# Designing a minibinder for cellular retinoic acid binding protein 2

Target, cellular retinoic acid binding protein 2: MNPGWSGESFLLELSSNINCLRLVPGVNVMLRKIAVAAASKPAVEIKQDGESFYIKTSTTVRTTEINFKIGEEFEEQTVDGRPCKSLARWESDNKMVCDQRLLKGEGPKTGWTREMTNDGELILTMMADNVVCTRIYVRE

Starting binder: QDIFDEAIKILKKIYKKRVEEYRRLGMGGELIKKIREMILAYMLFFASLGFDVKEFRKKAEKFLKEIQ

Folding the sequences together gives this model.
């Protein structure tokens, strides 16, 4: 069990590791600058009790909260905003992987991973079909 | 939020002529697949910053219908 997940606020480290585009051309550079400026103070708060997790993800434009237990389905929204069932499982001591299925209709195949590095960084990876976006948060 | 409208305008500008050309060559499906992947990339980028992308998804779906 990983005791390093709980009780800390994490801030987004805006690095070159955000790879939202795998096609040429990429996300427009000016649009990226505008969006980053508008969505300030990105933060993550995690509380862990055994296999149960509370994760609050916030910026000045939005706050979301999920509560789940490893191995038990829970409801959330996919990255493209559709209601889904999520199922998180441990891939390793420090990494959980979440598979998702839509409640209604069809759409891209989605999922996410969250990994805590030895340096205390939180790596969030979001996937939609063959497109991947990675964010790295550091402890305050 | 006007940033979603700006993203759709950019995508339209990039792909408007190419839709006509690809359709004439019988390659419309291939271009639509590329456009869908670009839309997903914008969506993931916005979502990664915490934006609620439901409105963007709706605008993008409308755009995709218009070019199909």
């Amino acid at each position: 069990m990983n005791p390093g997940w709980s009780g800390e606020s994490f801030l987004l480290e805006l690095s070159s590791n955000i790879n939202c585009l795998r096609l040429v051309p990429g996300v427009n550079v000016m649009l990226r600058k505008i969006a980053v400026a508008a969505a300030s103070k990105p933060a993550v708060e995690i509380k862990q009790d055994g296999e149960s997790f509370y994760i609050k993800t916030s910026t000045t434009v939005r706050t979301t909260e999920i509560n789940f237990k490893i191995g038990e389905e829970f409801e959330e929204q996919t990255v493209d905003g559709r209601p889904c069932k999520s199922l998180a499982r441990w891939e390793s001591d420090n990494k959980m992987v979440c598979d998702q299925r839509l409640l209604k209709g069809e759409g891209p195949k989605t999922g996410w991973t969250r990994e805590m590095t030895n340096d205390g960084e939180l790596i969030l990876t979001m996937m939609a079909d063959n497109v991947v976006c990675t964010r790295i948060y550091v402890r305050e | 939020q006007d940033i979603f409208d700006e993203a759709i305008k950019i995508l339209k500008k990039i792909y408007k002529k190419r839709v006509e050309e690809y359709r004439r060559l019988g390659m419309g499906g291939e271009l639509i697949k590329k456009i869908r992947e670009m839309i997903l990339a914008y969506m993931l980028f916005f979502a990664s910053l915490g934006f609620d992308v439901k409105e963007f998804r709706k605008k993008a779906e409308k755009f995709l219908k218009e070019i199909q």

All structures and binding effects here are computed predictions, not measurements.

## Round 1

Binder Ala47, which grazes target Val79, changes to Tyr, and Leu49, against target Ala35, to Asp. The variant is predicted to bind more strongly than the start and becomes the baseline. Tyr47 packs against target Val79 and Met126, while Asp49 forms a salt bridge with target Arg135. Added burial, charge pairing or both may help.

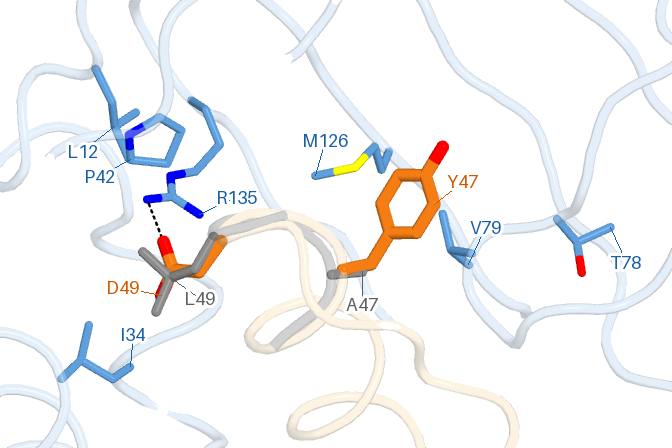
Leu49 to Asp and Ala47 to Tyr (old side chains gray, new orange), with target residues including Val79, Met126 and Arg135 in blue. The close-ups each come from a single predicted structure, whose polar contacts are dashed; some don't hold up in repeat predictions, and the text doesn't count them.

## Round 2

Met43 changes to Ser and Val53 to Thr; both originals touch target Asp80. The pair likely favors complex formation and is kept. Both still touch Asp80, and Thr53 adds hydrogen bonds to the target backbone at Val79 and Gly81, a plausible benefit of a hydroxyl on a valine-sized side chain.

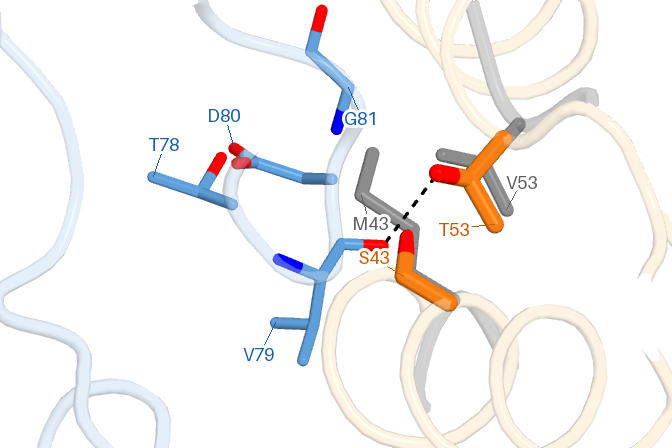
Val53 to Thr and Met43 to Ser, with target Val79, Asp80 and Gly81.

## Round 3

Phe45, among target Leu21, Val24, Met30, Leu31 and Ile34, changes to Leu. Ser48, hydrogen-bonded to target Arg135 and Tyr137, becomes Trp. The variant is expected to lose affinity and is dropped. Leu45 reaches only target Ile18 and Leu31, while Trp48 lodges against target Val79, Leu124 and Met126, possibly displacing the binder's second helix.

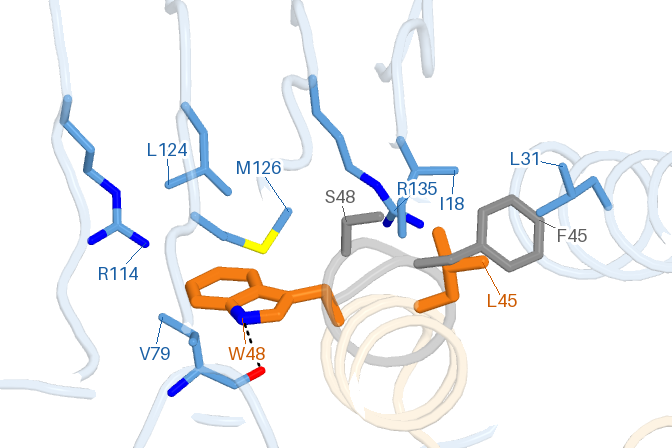
Phe45 to Leu and Ser48 to Trp, with target Ile18, Leu31 and Met126.

## Round 4

Tyr47, on target Val79 and Met126, changes to Met, and Gly50, brushing target Thr59 and Arg62, to Glu. With these replacements the modelled complex weakens greatly, so the baseline stands. Met47 keeps both partners and Glu50 hydrogen-bonds to target Arg62 and Thr64, so these contacts do not explain the loss. The binder's loop may need glycine's flexibility.

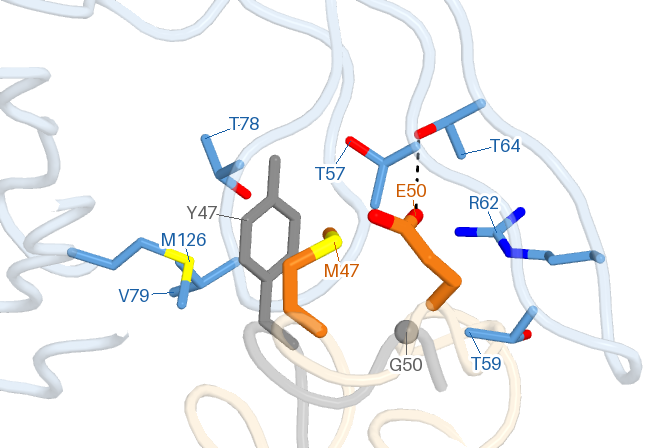
Tyr47 to Met and Gly50 to Glu, with target Arg62, Thr64 and Val79.

## Round 5

Tyr47 to Met returns with Thr53 to Leu, replacing the threonine bonded to the target backbone. Of the two designs, the better predicted binder is the baseline. Met47 shifts from target Met126 toward Gln77 and Gly81. Leu53 touches target Asp80 but lacks threonine's hydrogen bonds, a probable cost.

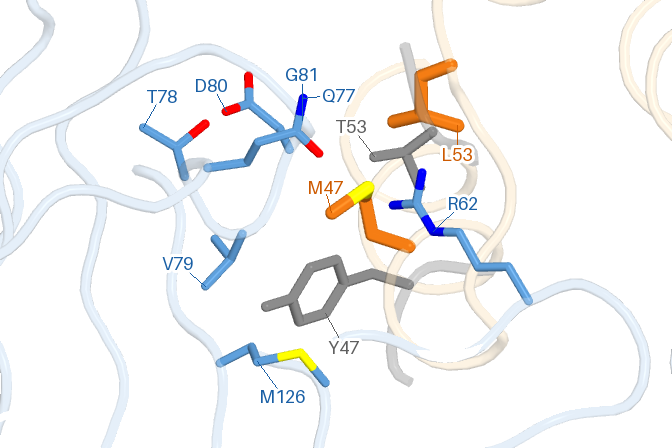
Tyr47 to Met and Thr53 to Leu, with target Val79, Asp80 and Gly81.

## Round 6

Phe51, against target Ile34 and backbone-bonded to target Arg62, changes to Val. Asp52, salt-bridged to that arginine, becomes Trp. Set against the baseline, the variant is a far weaker predicted binder. Both new residues merely skim Arg62, suggesting that the loop loses its hold.

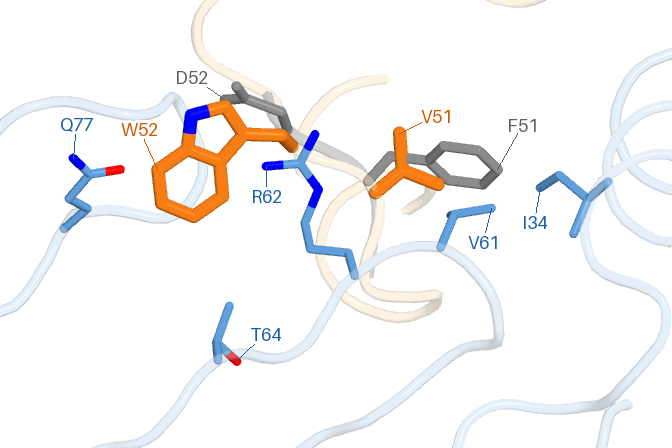
Asp52 to Trp and Phe51 to Val, with target Ile34 and Arg62.

## Round 7

The replacements are Leu40 to Thr, Ser48 to Tyr and Arg57 to Tyr. On the target, Leu40 covers Pro108, Ala128 and Val131, Ser48 bonds to Arg135, and Arg57 to the Asp80 backbone. The trio likely disfavors complex formation severely and is discarded. No reliable bound arrangement emerges, so contacts cannot identify a cause.

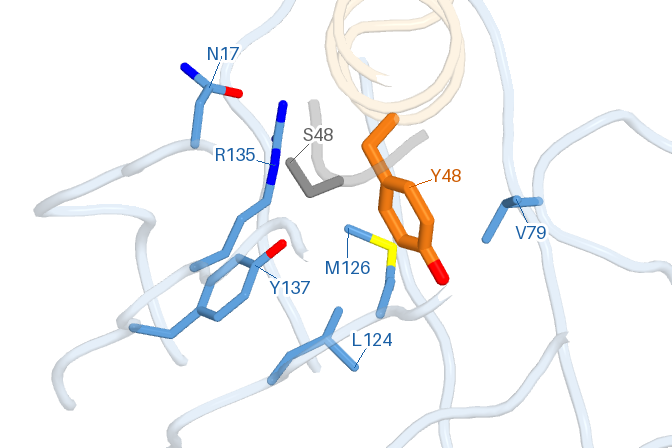
Ser48 to Tyr, with target Met126, Arg135 and Tyr137.

## Round 8

Tyr47, on target Val79 and Met126, changes to Trp. Two partners of target Arg135 also change: Ser48 to Asp and Asp49 to Leu. The variant is predicted to lose affinity and is set aside. Asp48 takes over the salt bridge, Trp47 extends to target Leu124, and Leu49 meets target Ile34. These contacts leave the decline unexplained.

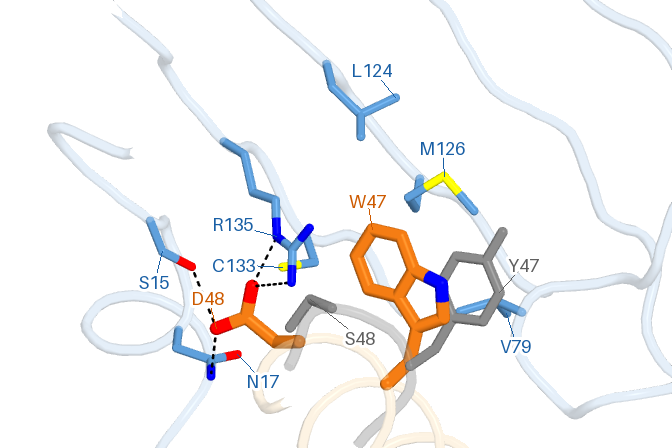
Ser48 to Asp and Tyr47 to Trp, with target Asn17, Leu124 and Arg135.

## Round 9

Glu6, on target Met30 and Lys33, changes to Asp; Ser43, on target Asp80, to Asn; and Phe51, on target Ile34, to Ile. The computed complex weakens as a result, leaving the baseline in place. Asp6 pairs with Lys33 and Asn43 bonds to the Asp80 backbone, but Ile51 hardly reaches Ile34, which may outweigh those gains.

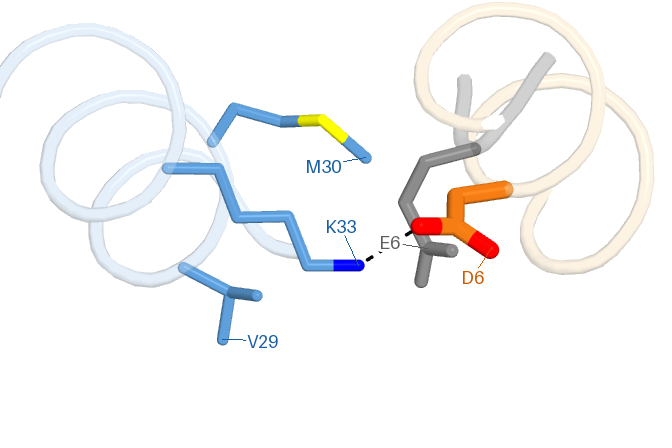
Glu6 to Asp, with target Val29, Met30 and Lys33.

## Round 10

Phe45, in the hydrophobic patch around target Met30, changes to Val; Phe46, grazing Met30, to Leu; and Asp49, paired with target Arg135, to Phe. Between baseline and variant, the better predicted binder is the variant, which becomes the baseline. Val45 and Leu46 touch Met30, while Phe49 settles among target Leu12, Leu14, Leu31 and Ile34. This redistributed packing may more than repay the lost salt bridge.

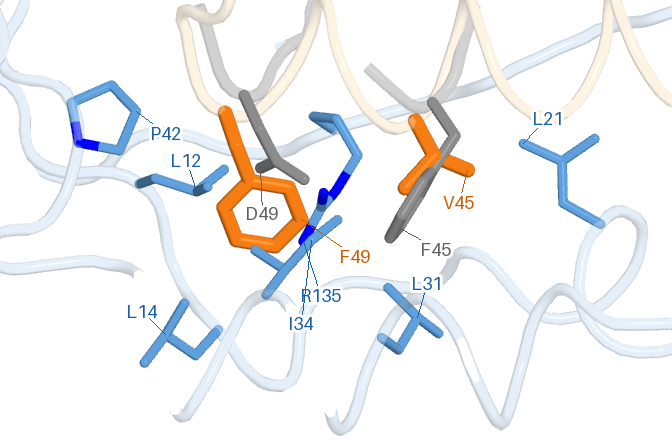
Phe45 to Val and Asp49 to Phe, with target Leu12, Leu14, Leu31 and Ile34.

## Round 11

Tyr42 changes to Asn, Ser48 to Arg and Glu61 to Val. On the target, Tyr42 bonds to the Pro25 backbone and covers Gly26, Val27 and Met30, Ser48 bonds to Arg135, and Glu61 pairs with Arg82. The variant is predicted to bind far more weakly than the baseline. Its placement is uncertain, though lost aromatic packing or repulsion from Arg135 could contribute.

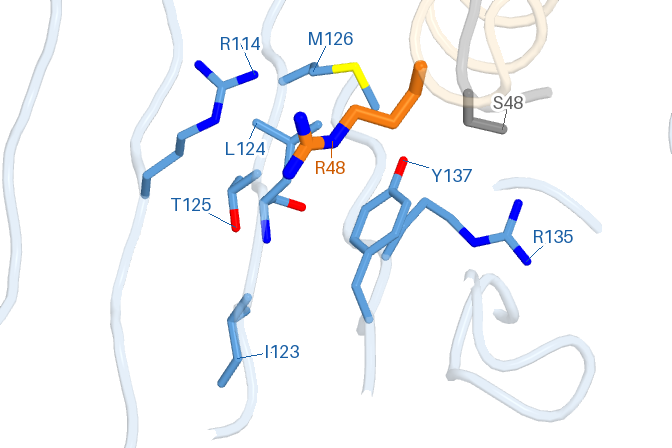
Ser48 to Arg, laid onto the baseline's pose, with target Arg114, Met126 and Arg135.

## Round 12

Tyr47, on target Val79 and Met126, changes to Asp, and Phe49, in the target's leucine-rich patch, to Gln. The pair likely leaves complex formation about the same and is not adopted. Gln49 retains only target Ile34, but Asp47 forms a salt bridge with target Arg135, perhaps offsetting the lost packing.

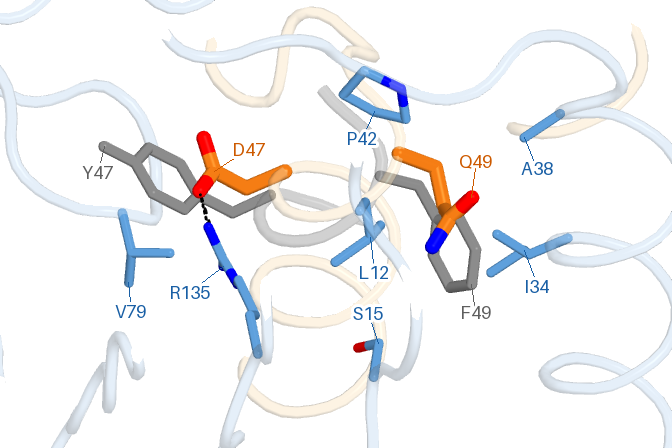
Phe49 to Gln and Tyr47 to Asp, with target Ile34, Val79 and Arg135.

## Round 13

Ser48, bonded to target Arg135, changes to Tyr, and Glu61, paired with target Arg82, to Trp. The variant is expected to lose affinity, so the baseline stays. Tyr48 bonds to the target backbone at Leu124, Met126 and Cys133, while Trp61 finds no lasting partner. The missing salt bridge or added bulk may be responsible.

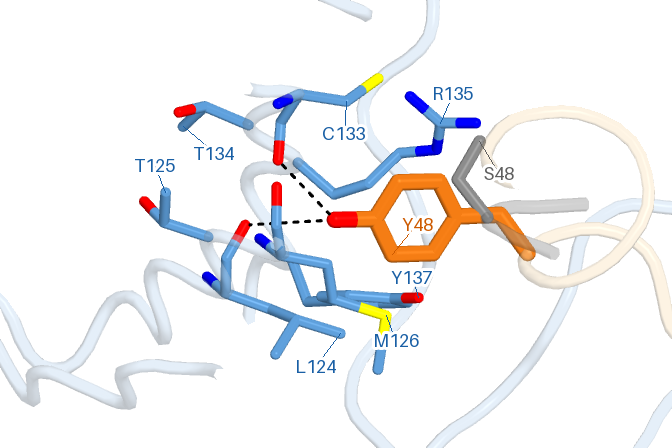
Ser48 to Tyr, with target Leu124, Met126 and Cys133.

## Round 14

Leu44, against target Val79, Val131, Val132 and Cys133, changes to Val. Arg57, bonded to the target backbone at Asp80 and Gly81, becomes Trp. Owing to this pair, the modelled complex weakens sharply, and neither is kept. Val44 loses Val132, Trp57 only brushes Asp80, and binder Glu61 loses its salt bridge, suggesting that the third helix loosens.

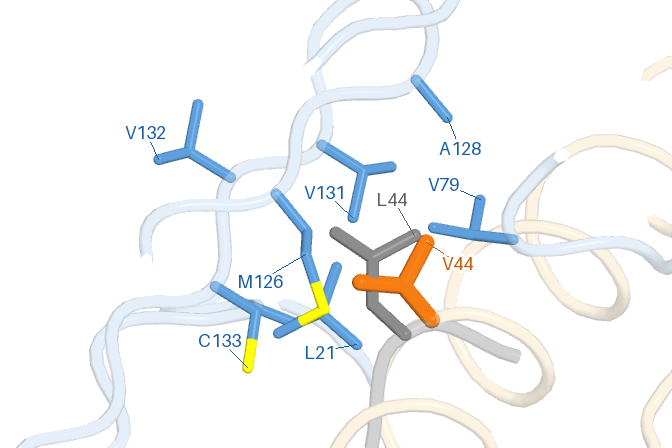
Leu44 to Val, with target Val79, Val131, Val132 and Cys133.

## Round 15

Tyr42, bonded to target Pro25, changes to Lys, and Asp52, against target Arg62, to Thr. Of the two designs, the baseline is by far the better predicted binder. The variant has no dependable placement; as in round 11, removing the tyrosine ring from a nonpolar surface may matter.

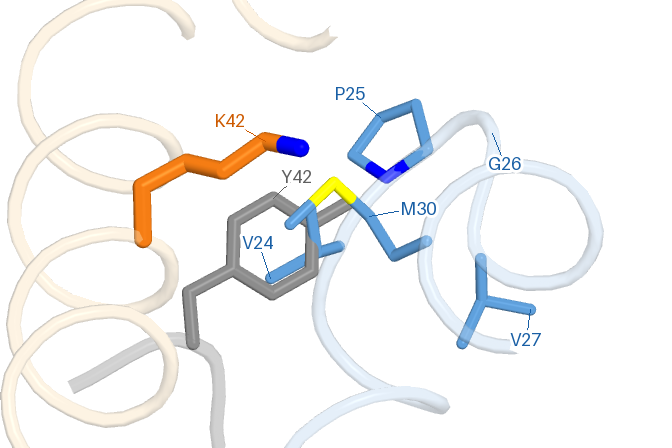
Tyr42 to Lys, with target Pro25, Val27 and Met30.

## Round 16

Val45, on target Met30, reverts to Phe, and Thr53, bonded to target Val79 and Gly81, to Val. Compared with the baseline, the variant is a much weaker predicted binder. Phe45 regains broad hydrophobic contact, but Val53 loses both hydrogen bonds. That loss, or crowding between binder Phe45 and Phe49, may explain the result.

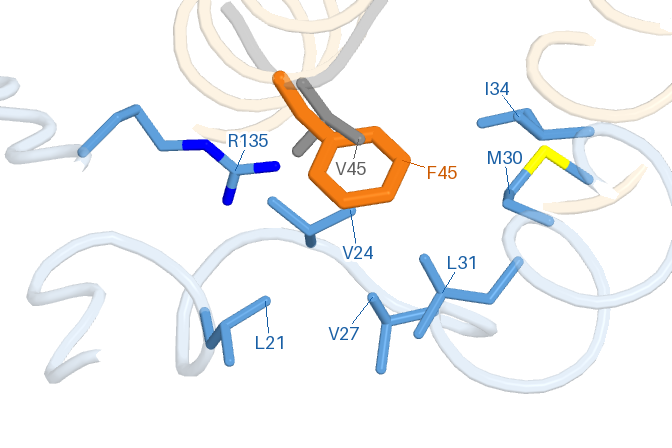
Val45 to Phe, with target Leu21, Val24, Met30 and Leu31.

## The final design

The best design comes from round 10 and is predicted to bind far better than the start. It carries the new residues Ser43, Val45, Leu46, Tyr47, Phe49 and Thr53.

Final sequence: QDIFDEAIKILKKIYKKRVEEYRRLGMGGELIKKIREMILAYSLVLYSFGFDTKEFRKKAEKFLKEIQ

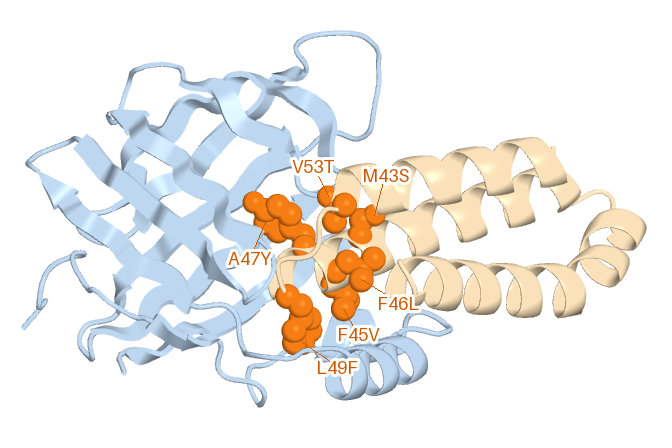
The final complex, target pale blue and binder pale orange, with side chains that differ from the start as orange spheres.

## What this target wants

Replacements always come in groups here, so single-position preferences are inferences. The predictions favor a largely hydrophobic second helix on the binder: Leu40 and Leu44 against the target stretch from Ala128 to Cys133, and Tyr42, Val45 and Leu46 around target Met30. Binder Tyr47 with Phe49 extends this packing, although Asp47 with Gln49 does about as well.

The predictions also favor polar anchors: a small Ser48 beside target Arg135, Thr53 and Arg57 bonding to the target backbone from Val79 to Gly81, and acidic Glu61 opposite target Arg82. The binder's loop fares best with Gly50, Phe51 and Asp52.

They disfavor designs that enlarge binder position 48, make 53 nonpolar, or remove the rings at 42 or 51, even when new contacts appear elsewhere.